# A two-helix minibinder on the helix and loops of CseB

A site built from a helix and neighbouring loops poses a mixed chemical problem. Nonpolar side chains lie close to charged groups and exposed backbone, and a binder must make up for the water it displaces from any polar atom it covers. The target here is such a site on the transcriptional regulatory protein CseB from Rhodobacterales, and the binder is a 63-residue minibinder with two helices.

Target sequence: MEKLTKILHIEDDPAILEITDIALTVIGGFEVEQADCGEKGLACIQRFKPDLILIDVQMPGMTGPETLVEIRKLQEFQRIPAIYMTAKLLGVPKGELEGACNLGVIPKPFDPTTLSQQIIAMWETREEHAA

Starting binder sequence: SSEKEELEAGIAELYRMADELFAEVKRAEREGADPKVIRMLQIKYKLNRLMIALHERFLAQLN

The predicted pose of the binder on its target:
Amino acid sequence: MEKLTKILHIEDDPAILEITDIALTVIGGFEVEQADCGEKGLACIQRFKPDLILIDVQMPGMTGPETLVEIRKLQEFQRIPAIYMTAKLLGVPKGELEGACNLGVIPKPFDPTTLSQQIIAMWETREEHAA
Amino acid sequence: SSEKEELEAGIAELYRMADELFAEVKRAEREGADPKVIRMLQIKYKLNRLMIALHERFLAQLN
């Protein structure tokens, strides 16, 4: 099983960026890079080479699903695992969040003290979702 | 229940967790726990307080 070490977090809300940074770096021990929009996530991914993308569904400009489509056009990231974060739920397209390499959804609000544990659990079951 | 009621319930849960974390910090300080353990508990408390503020902002936007 590959180790989960590097997470690219793509989220436009500054408060959620701050909370998630602390939760994943200080509590979770992950190496985290953050982008505040889909375009910036695309711009940094080849340099950062994350193991996992944590991405908001609804963002101005490129949505989360649109961003993942573009990321997965890149040869080395065609199968990159992703977890969506989403507020409930009005206007979220059914099925758009599904996909072979998508590990699931973390609803907002979330518990920042256990976020890293939740992500690790989803990561550890990813072989079943990738098949 | 409504989206508002779910959010209010979540906020109440966060306040309950804040009380528990605060008590854990105070017990650890009183018992002379490893400073790194105390600092981790303080960080968790800070995060819980930040989440409360965020959720209260979301609740206000529903009105």

All structures and binding effects described here are computed estimates, which only experiment could confirm. Each variant carries one or more swaps in the binder and is compared with the incumbent, the best design up to that point. The first incumbent is the starting design, which cannot be placed reliably on the target.

## The two binder helices

The predicted grip of the Leu7Phe variant on the target neither tightens nor loosens appreciably. The swap replaces a branched aliphatic side chain on helix 1 with a larger aromatic one. The binder's placement is uncertain with either residue, so no contact can be assigned to the ring, and the starting design stays.

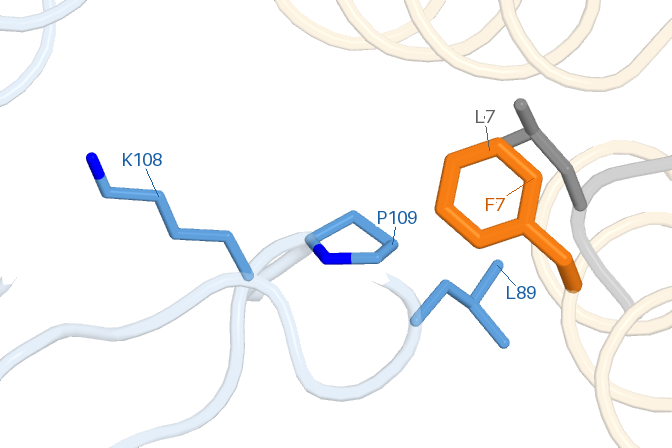
Leu7Phe is shown with the old side chain in gray, the new one in orange, and target residues Leu89, Lys108 and Pro109 in blue. The close-ups each come from a single predicted structure, whose polar contacts are dashed; the text goes by what most predictions agree on, which may be fewer bonds.

With Glu3Asp/Met51Gln/Phe58Arg, computed binding comes out weaker than for the incumbent. An acid on helix 1 is shortened, while two nonpolar residues on helix 2 become polar or charged. Loss of hydrophobic surface is a plausible cause, but there is no dependable complex in which to check it.

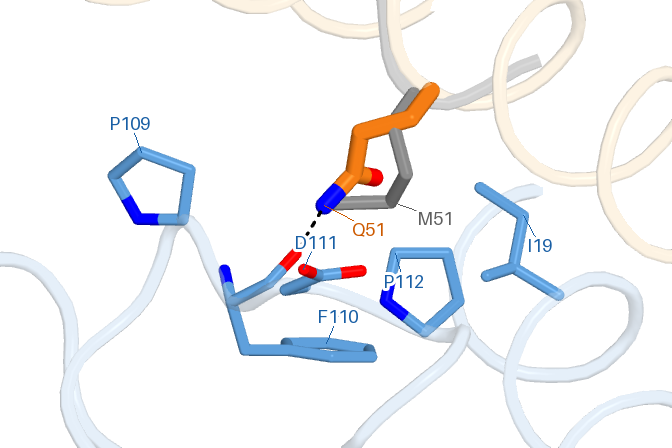
Met51Gln is shown with target residues Ile19, Phe110 and Pro112.

Following Glu3Trp/Leu47Ile/Arg57Phe, the target is expected to be bound worse than by the incumbent. Each helix trades a charge for an aromatic ring, and position 47 on helix 2 acquires a β-branched side chain, which helices generally accept less readily than leucine. The binding mode remains unresolved, so contacts offer no explanation.

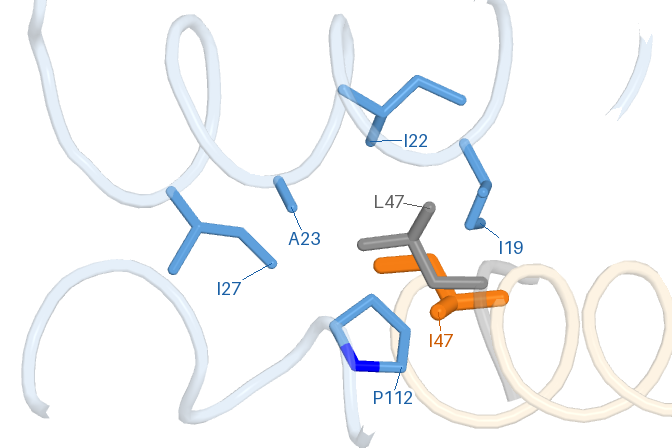
Leu47Ile appears among target residues Ile19, Ile22, Ala23, Ile27 and Pro112.

## The middle of helix 2

If Met17Arg/Leu47Phe/Leu54Arg were made, binding would be compromised, according to the prediction. The variant puts arginine in place of a nonpolar residue on each helix and enlarges position 47. It finds no settled placement, and the effects of charge and bulk cannot be separated.

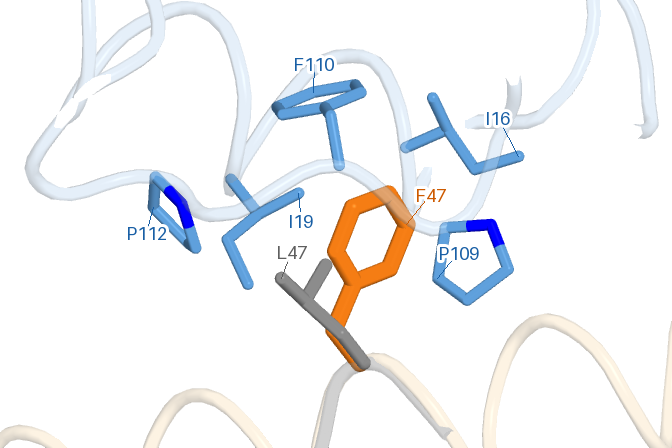
Leu47Phe is shown near target Ile16, Ile19 and Phe110, with the old binder laid onto the new pose.

For Leu47Phe/His55Leu, the modelled consequence is that binding worsens. Both swaps add nonpolar surface to helix 2, yet the complex is still ill defined. Greater hydrophobicity is apparently not sufficient in itself.

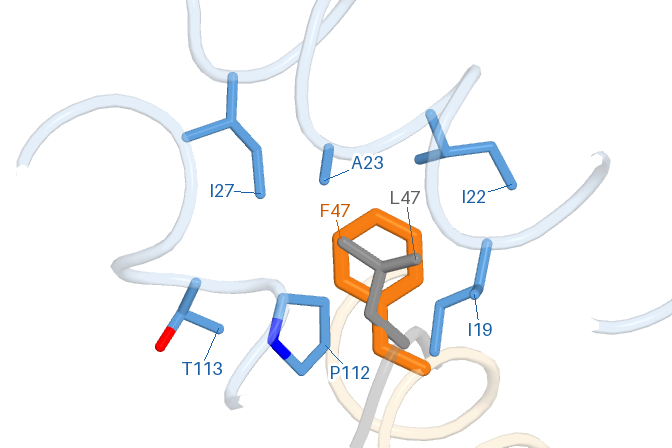
Leu47Phe is drawn with target residues Ile19, Ile22, Ile27 and Pro112.

As a result of Lys44Met/Leu47Phe/His55Phe, predicted affinity is lost relative to the incumbent. Helix 2 again becomes more hydrophobic without acquiring a trustworthy position on the target. Phe47 has now appeared in three weaker variants, which casts suspicion on the ring, although it has always come with other swaps.

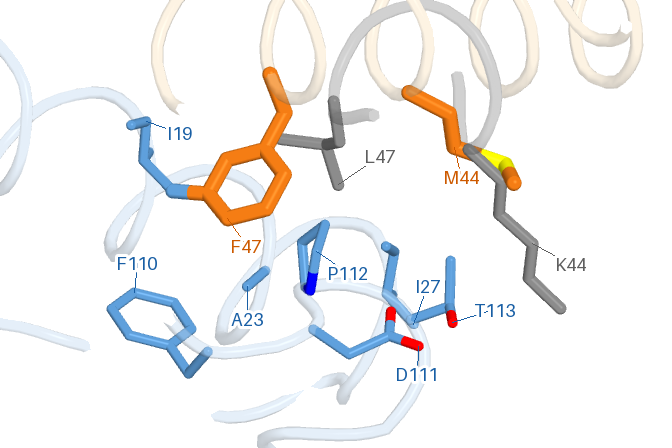
Leu47Phe and Lys44Met are shown with target residues Ile19, Ile27, Pro112 and Thr113.

The modelled grip of the Leu47Asn variant loosens. Asparagine is not far from leucine in size, but it ends in a polar amide and is a poorer helix former. No contacts can be trusted here, although the isolated swap suggests that leucine's hydrocarbon surface or its helical preference matters. The starting design is still the incumbent.

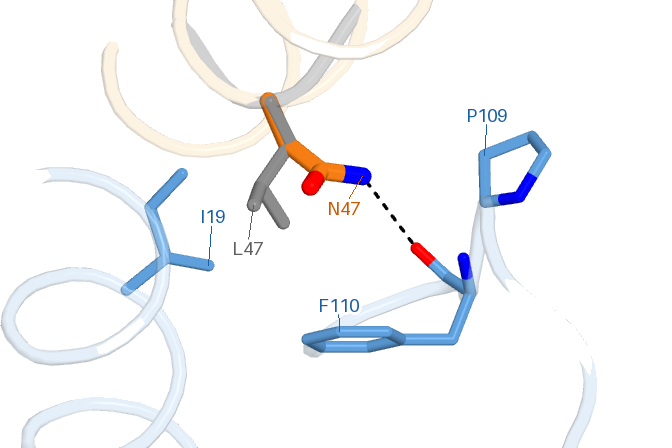
Leu47Asn is shown near target Ile19, Pro109 and Phe110, with the old binder superimposed on the new pose.

## The C-terminal part of helix 2

With Leu54Ser, predicted binding comes out about equal to that of the incumbent. This variant can be placed on the target, and its small serine just grazes Ala15, Ile16 and Ile19 of the target helix. A large nonpolar side chain therefore seems dispensable at position 54, but the swap is not kept.

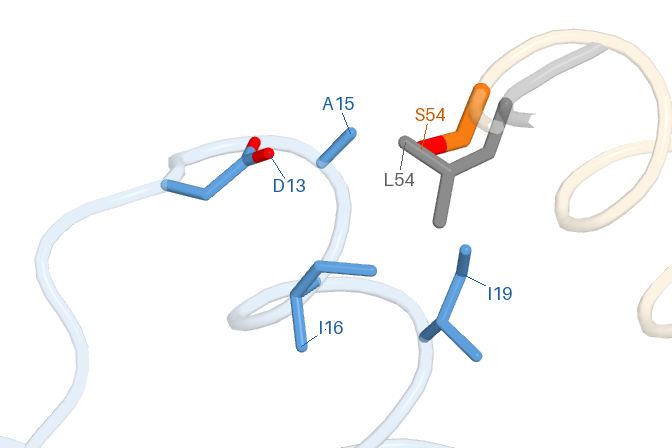
Leu54Ser appears beside target residues Asp13, Ala15, Ile16 and Ile19.

Following His55Trp, the target is predicted to be bound better than by the incumbent. Where the histidine design has no reliable placement, this variant rests Trp55 against target Pro109. An indole offers a broad, flat face that suits a proline ring, and this pairing may help to locate helix 2. His55Trp is carried forward in the new incumbent.

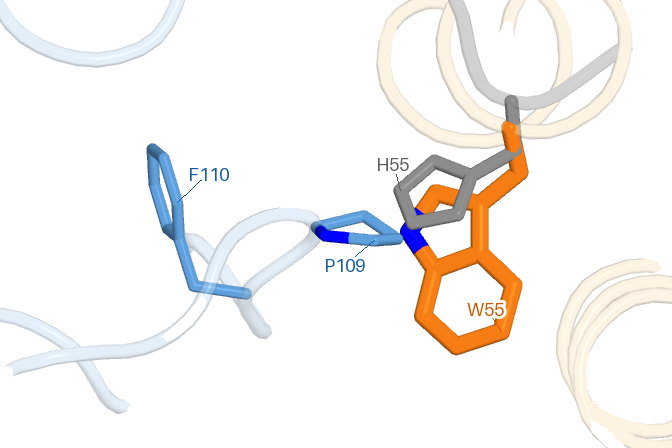
His55Trp is shown with target residues Pro109 and Phe110.

If Lys44Leu/Leu54Tyr were made, binding would be expected to suffer. Binder Lys44 lies against target Thr113, whereas its replacement only brushes target Ile27. Tyr54 keeps the former leucine's contacts with target Ile16 and Ile19 and also reaches target Lys108 and Pro109. Elsewhere, binder Lys46 gains a salt bridge to target Glu18, and binder Phe58 meets target Ala87. These added contacts do not explain the decline, which might reflect the loss of Lys44 or the bulk of Tyr54.

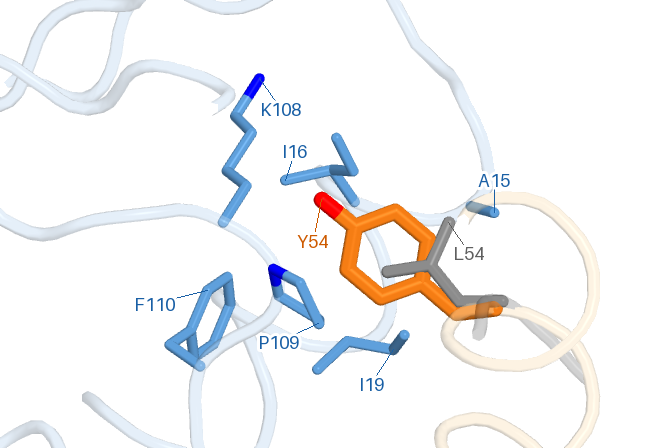
Leu54Tyr is drawn with target residues Ile16, Ile19, Lys108 and Pro109.

## The target's Asp111 loop and adjoining helix

For Glu13Gln/Met17Arg, the computed result is that binding holds about level. Position 13 on helix 1 makes no lasting contact with the target as either acid or amide. Binder Met17 scarcely reaches target Asp111, but Arg17 forms a salt bridge with it and a hydrogen bond to target Thr113.

Binder Lys44, Leu54 and Trp55 also gain packing against target Ile27, Ala15 and Lys108, respectively. Against this, binder Arg57 loses its salt bridge to target Asp13, and binder Phe58 leaves target Lys108 and Pro109. The gains and losses may cancel, and the incumbent is unchanged.

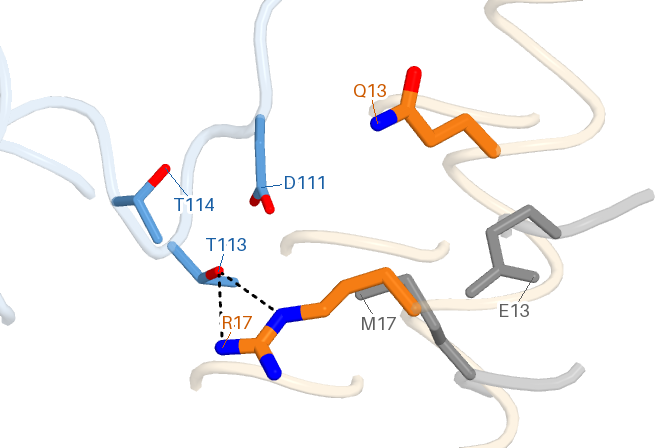
Met17Arg and Glu13Gln are shown with target residues Asp111, Thr113 and Thr114.

As a result of Met51Gln/Trp55Phe, computed affinity toward the target falls. In the incumbent, Met51 nestles against target Phe110 and Pro112, and Trp55 covers target Pro109. With a polar amide and a smaller ring in their places, the binder no longer has a well-defined position. Poorer nonpolar contact with this loop is a likely cause, though either swap could be responsible.

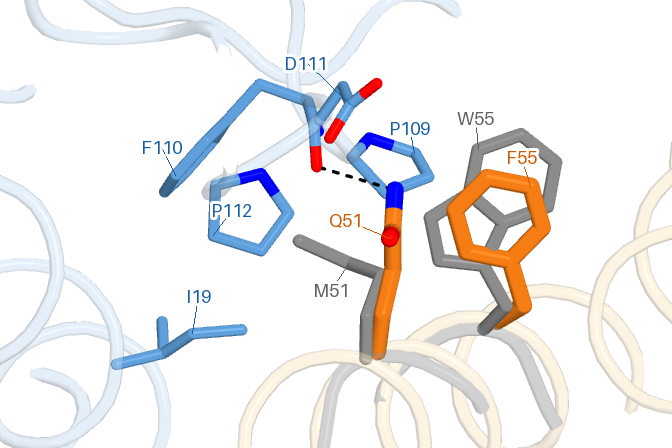
Met51Gln and Trp55Phe appear with target residues Ile19, Pro109, Phe110 and Pro112.

The predicted grip of the Met40Val/Leu47Asp variant loosens greatly. Met40 on helix 2 only skims target Val26 and Ile27, whereas Leu47 sits among target Ile19, Ile22, Ile27 and Pro112. The variant cannot be placed with any assurance. Aspartate is the likelier culprit, since a carboxylate would have to shed water there with no polar partner in return, but the valine may contribute.

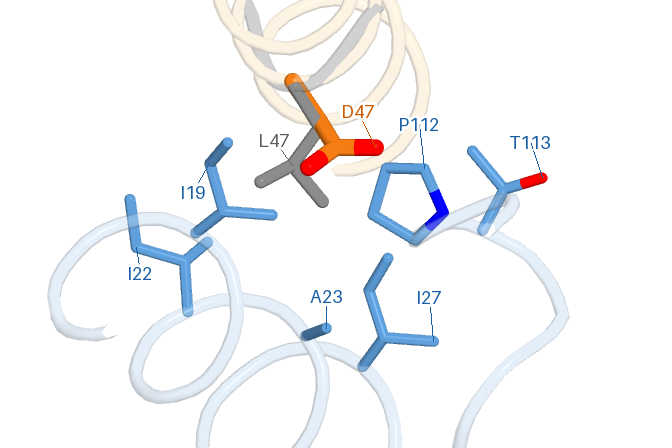
Leu47Asp is shown among target Ile19, Ile22, Ile27 and Pro112, with the variant laid onto the earlier design's pose.

With Leu47Lys alone, modelled binding comes out far weaker than for the incumbent. Leucine's packing in the same hydrophobic patch gives way to an unresolved complex, even though lysine has a long hydrocarbon stem. Together with the asparagine and aspartate variants, this suggests that the patch disfavors polar groups, whatever their charge.

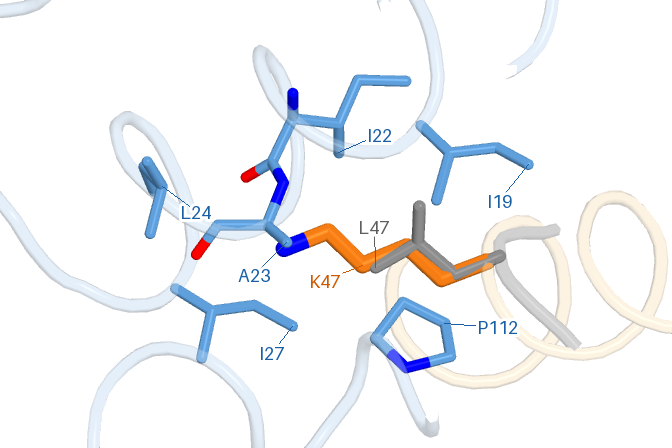
Leu47Lys is shown among target Ile19, Ile22, Ile27 and Pro112, with the variant superimposed on the earlier design's pose.

Following Glu6Asp/Leu50Met/Met51Val, the target is expected to be bound about as well as by the incumbent. On helix 1, Asp6 leans on target Leu89, where the glutamate has no persistent contact. On helix 2, Met50 retains leucine's contact with target Ile19 and extends to target Glu18 and Ile22. Val51 keeps target Pro112 but exchanges target Phe110 for Ile19, and binder Phe58 withdraws from target Lys108 and Pro109.

Positions 50 and 51 thus seem to tolerate a redistribution of nonpolar bulk, at least in this combination. None of the swaps is retained.

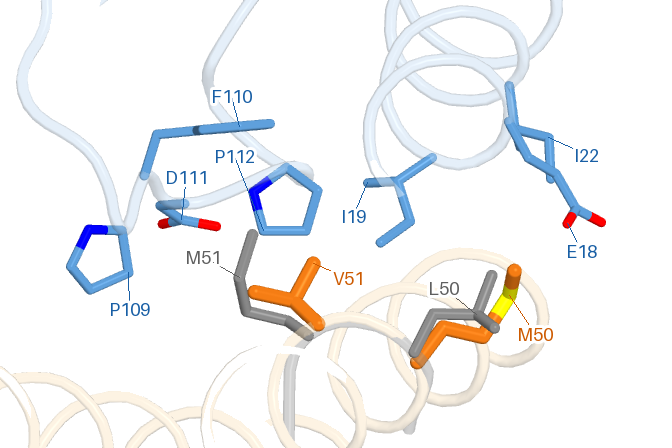
Met51Val and Leu50Met are drawn with target residues Glu18, Ile19, Ile22, Phe110 and Pro112.

## The rim of the interface

If Arg57Lys were made, the prediction is that binding would be compromised. Arg57, near the end of helix 2, forms a salt bridge with target Asp13, while lysine holds no stable contact despite having the same charge. On helix 1, Glu3 also loses its packing against target Leu89. Arginine's reach and broad guanidinium group may matter, but the bridge is unlikely to be the whole explanation, since Glu13Gln/Met17Arg gives it up without a net predicted penalty.

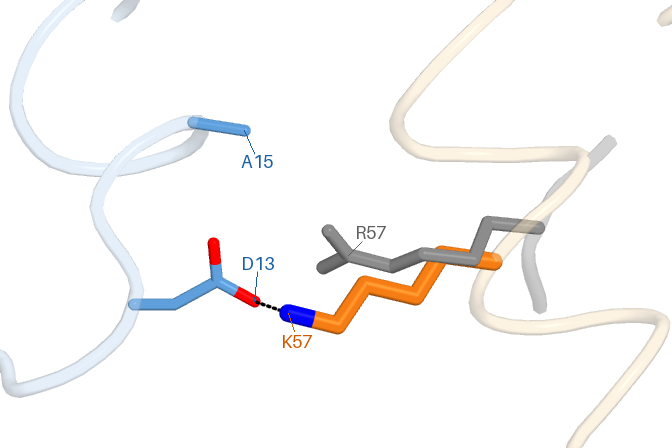
Arg57Lys is shown with target residues Asp13 and Ala15.

For Met17Arg/Leu50Lys/Leu54Ser, the predicted consequence is that binding improves greatly. Arg17 replaces methionine's glancing contact with packing and a salt bridge to target Asp111, along with a hydrogen bond to target Thr113. Lys50 lies on target Ile19, as the leucine does, and adds a salt bridge to target Glu18. A hydrocarbon stem with a charged tip suits this boundary between nonpolar and acidic surface. Ser54 gives up leucine's packing on target Ile16 and Ile19 and makes only light contact with target Ala15 and Ile16.

Elsewhere, binder Leu14 settles onto target Pro109 and Asp111, and binder Lys44 onto target Ile27. Binder Arg57 parts from target Asp13, and binder Phe58 from target Lys108 and Pro109. Met17Arg and Leu54Ser have each appeared in a neutral variant, so either Lys50 or cooperation among the swaps could account for the gain. All three join Trp55 in the new incumbent.

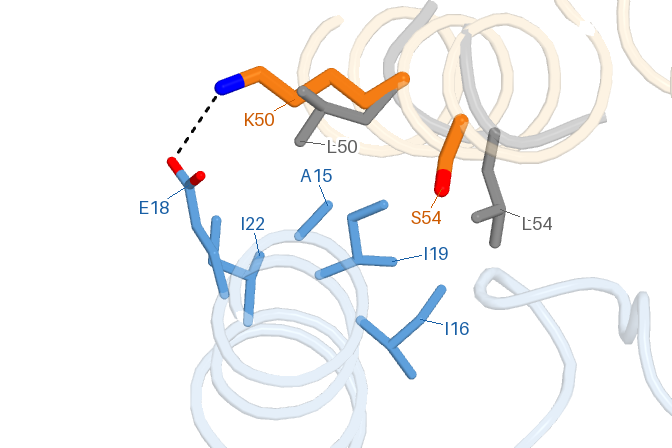
Leu50Lys and Leu54Ser appear with target residues Ala15, Ile16, Glu18, Ile19 and Ile22.

As a result of Glu6Arg/Leu7Ile, computed affinity toward the target is gained. Binder Glu6 has only a marginal contact with target Lys88, whereas Arg6 rests on target Leu89 and hydrogen-bonds to the backbone of target Ala87 and Lys108. Ile7 preserves leucine's contact with target Pro109. Binder Glu3 gains hydrogen bonds to the backbone of target Leu89 and Leu90 and packs against the latter, while binder Phe58 loses target Leu89.

Arginine can donate hydrogen bonds to backbone carbonyls, which the carboxylates of glutamate and aspartate cannot. This makes it a plausible source of the gain, although its effect is not separated from that of Ile7. Both swaps are carried forward.

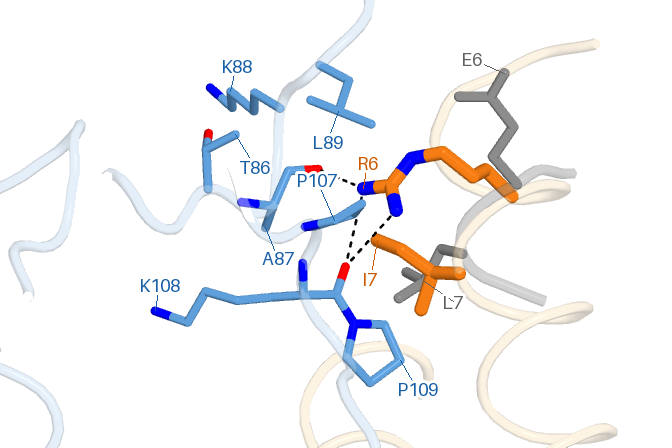
Glu6Arg and Leu7Ile are shown with target residues Ala87, Lys88, Leu89, Lys108 and Pro109.

## The interface as a whole

The best design overall is Glu6Arg/Leu7Ile/Met17Arg/Leu50Lys/Leu54Ser/His55Trp. It is predicted to bind far better than the starting design, and its interface is modelled with confidence.

Final binder sequence: SSEKERIEAGIAELYRRADELFAEVKRAEREGADPKVIRMLQIKYKLNRKMIASWERFLAQLN

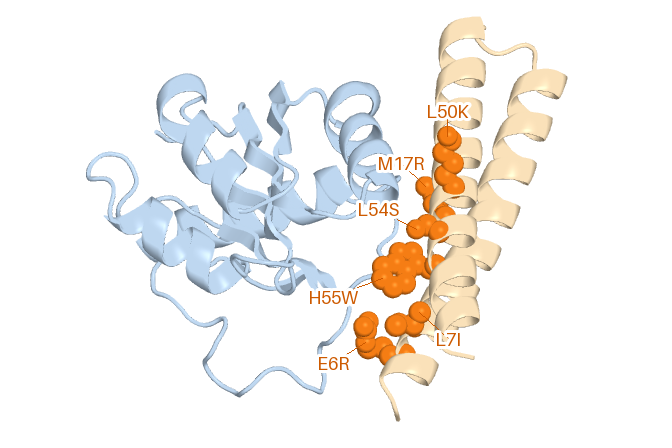
The whole final complex is shown with the target in pale blue, the binder in pale orange, and the side chains that differ from the start as orange spheres.

The predictions favor a nonpolar core on helix 2. Leucine at position 47 fits against target Ile19, Ile22, Ala23 and Pro112, and methionine at 51 spans target Ile16, Ile19, Phe110 and Pro112. Tryptophan at 55, the only swap to improve predicted binding by itself, contacts target Ile16, Ala87, Lys108 and Pro109. Binder Ile43 and Lys44 extend the packing over target Val26, Ile27 and Thr113, while a small serine suffices at 54.

Around this core, they favor long charged side chains with nearby partners: binder Arg17 for target Asp111 and Thr113, binder Lys50 for target Glu18, and binder Glu3 and Arg6 for the backbone of the target's loops. Aliphatic residues at binder positions 7 and 14 complete the packing around target Pro109.

The predictions argue most clearly against a polar or charged residue at binder position 47. They also disfavor lysine for arginine at 57, at least in the design where it is tested. Phenylalanine at 47, glutamine at 51, arginine or tyrosine at 54, and leucine or phenylalanine at 55 call for caution, though each is seen only alongside other swaps.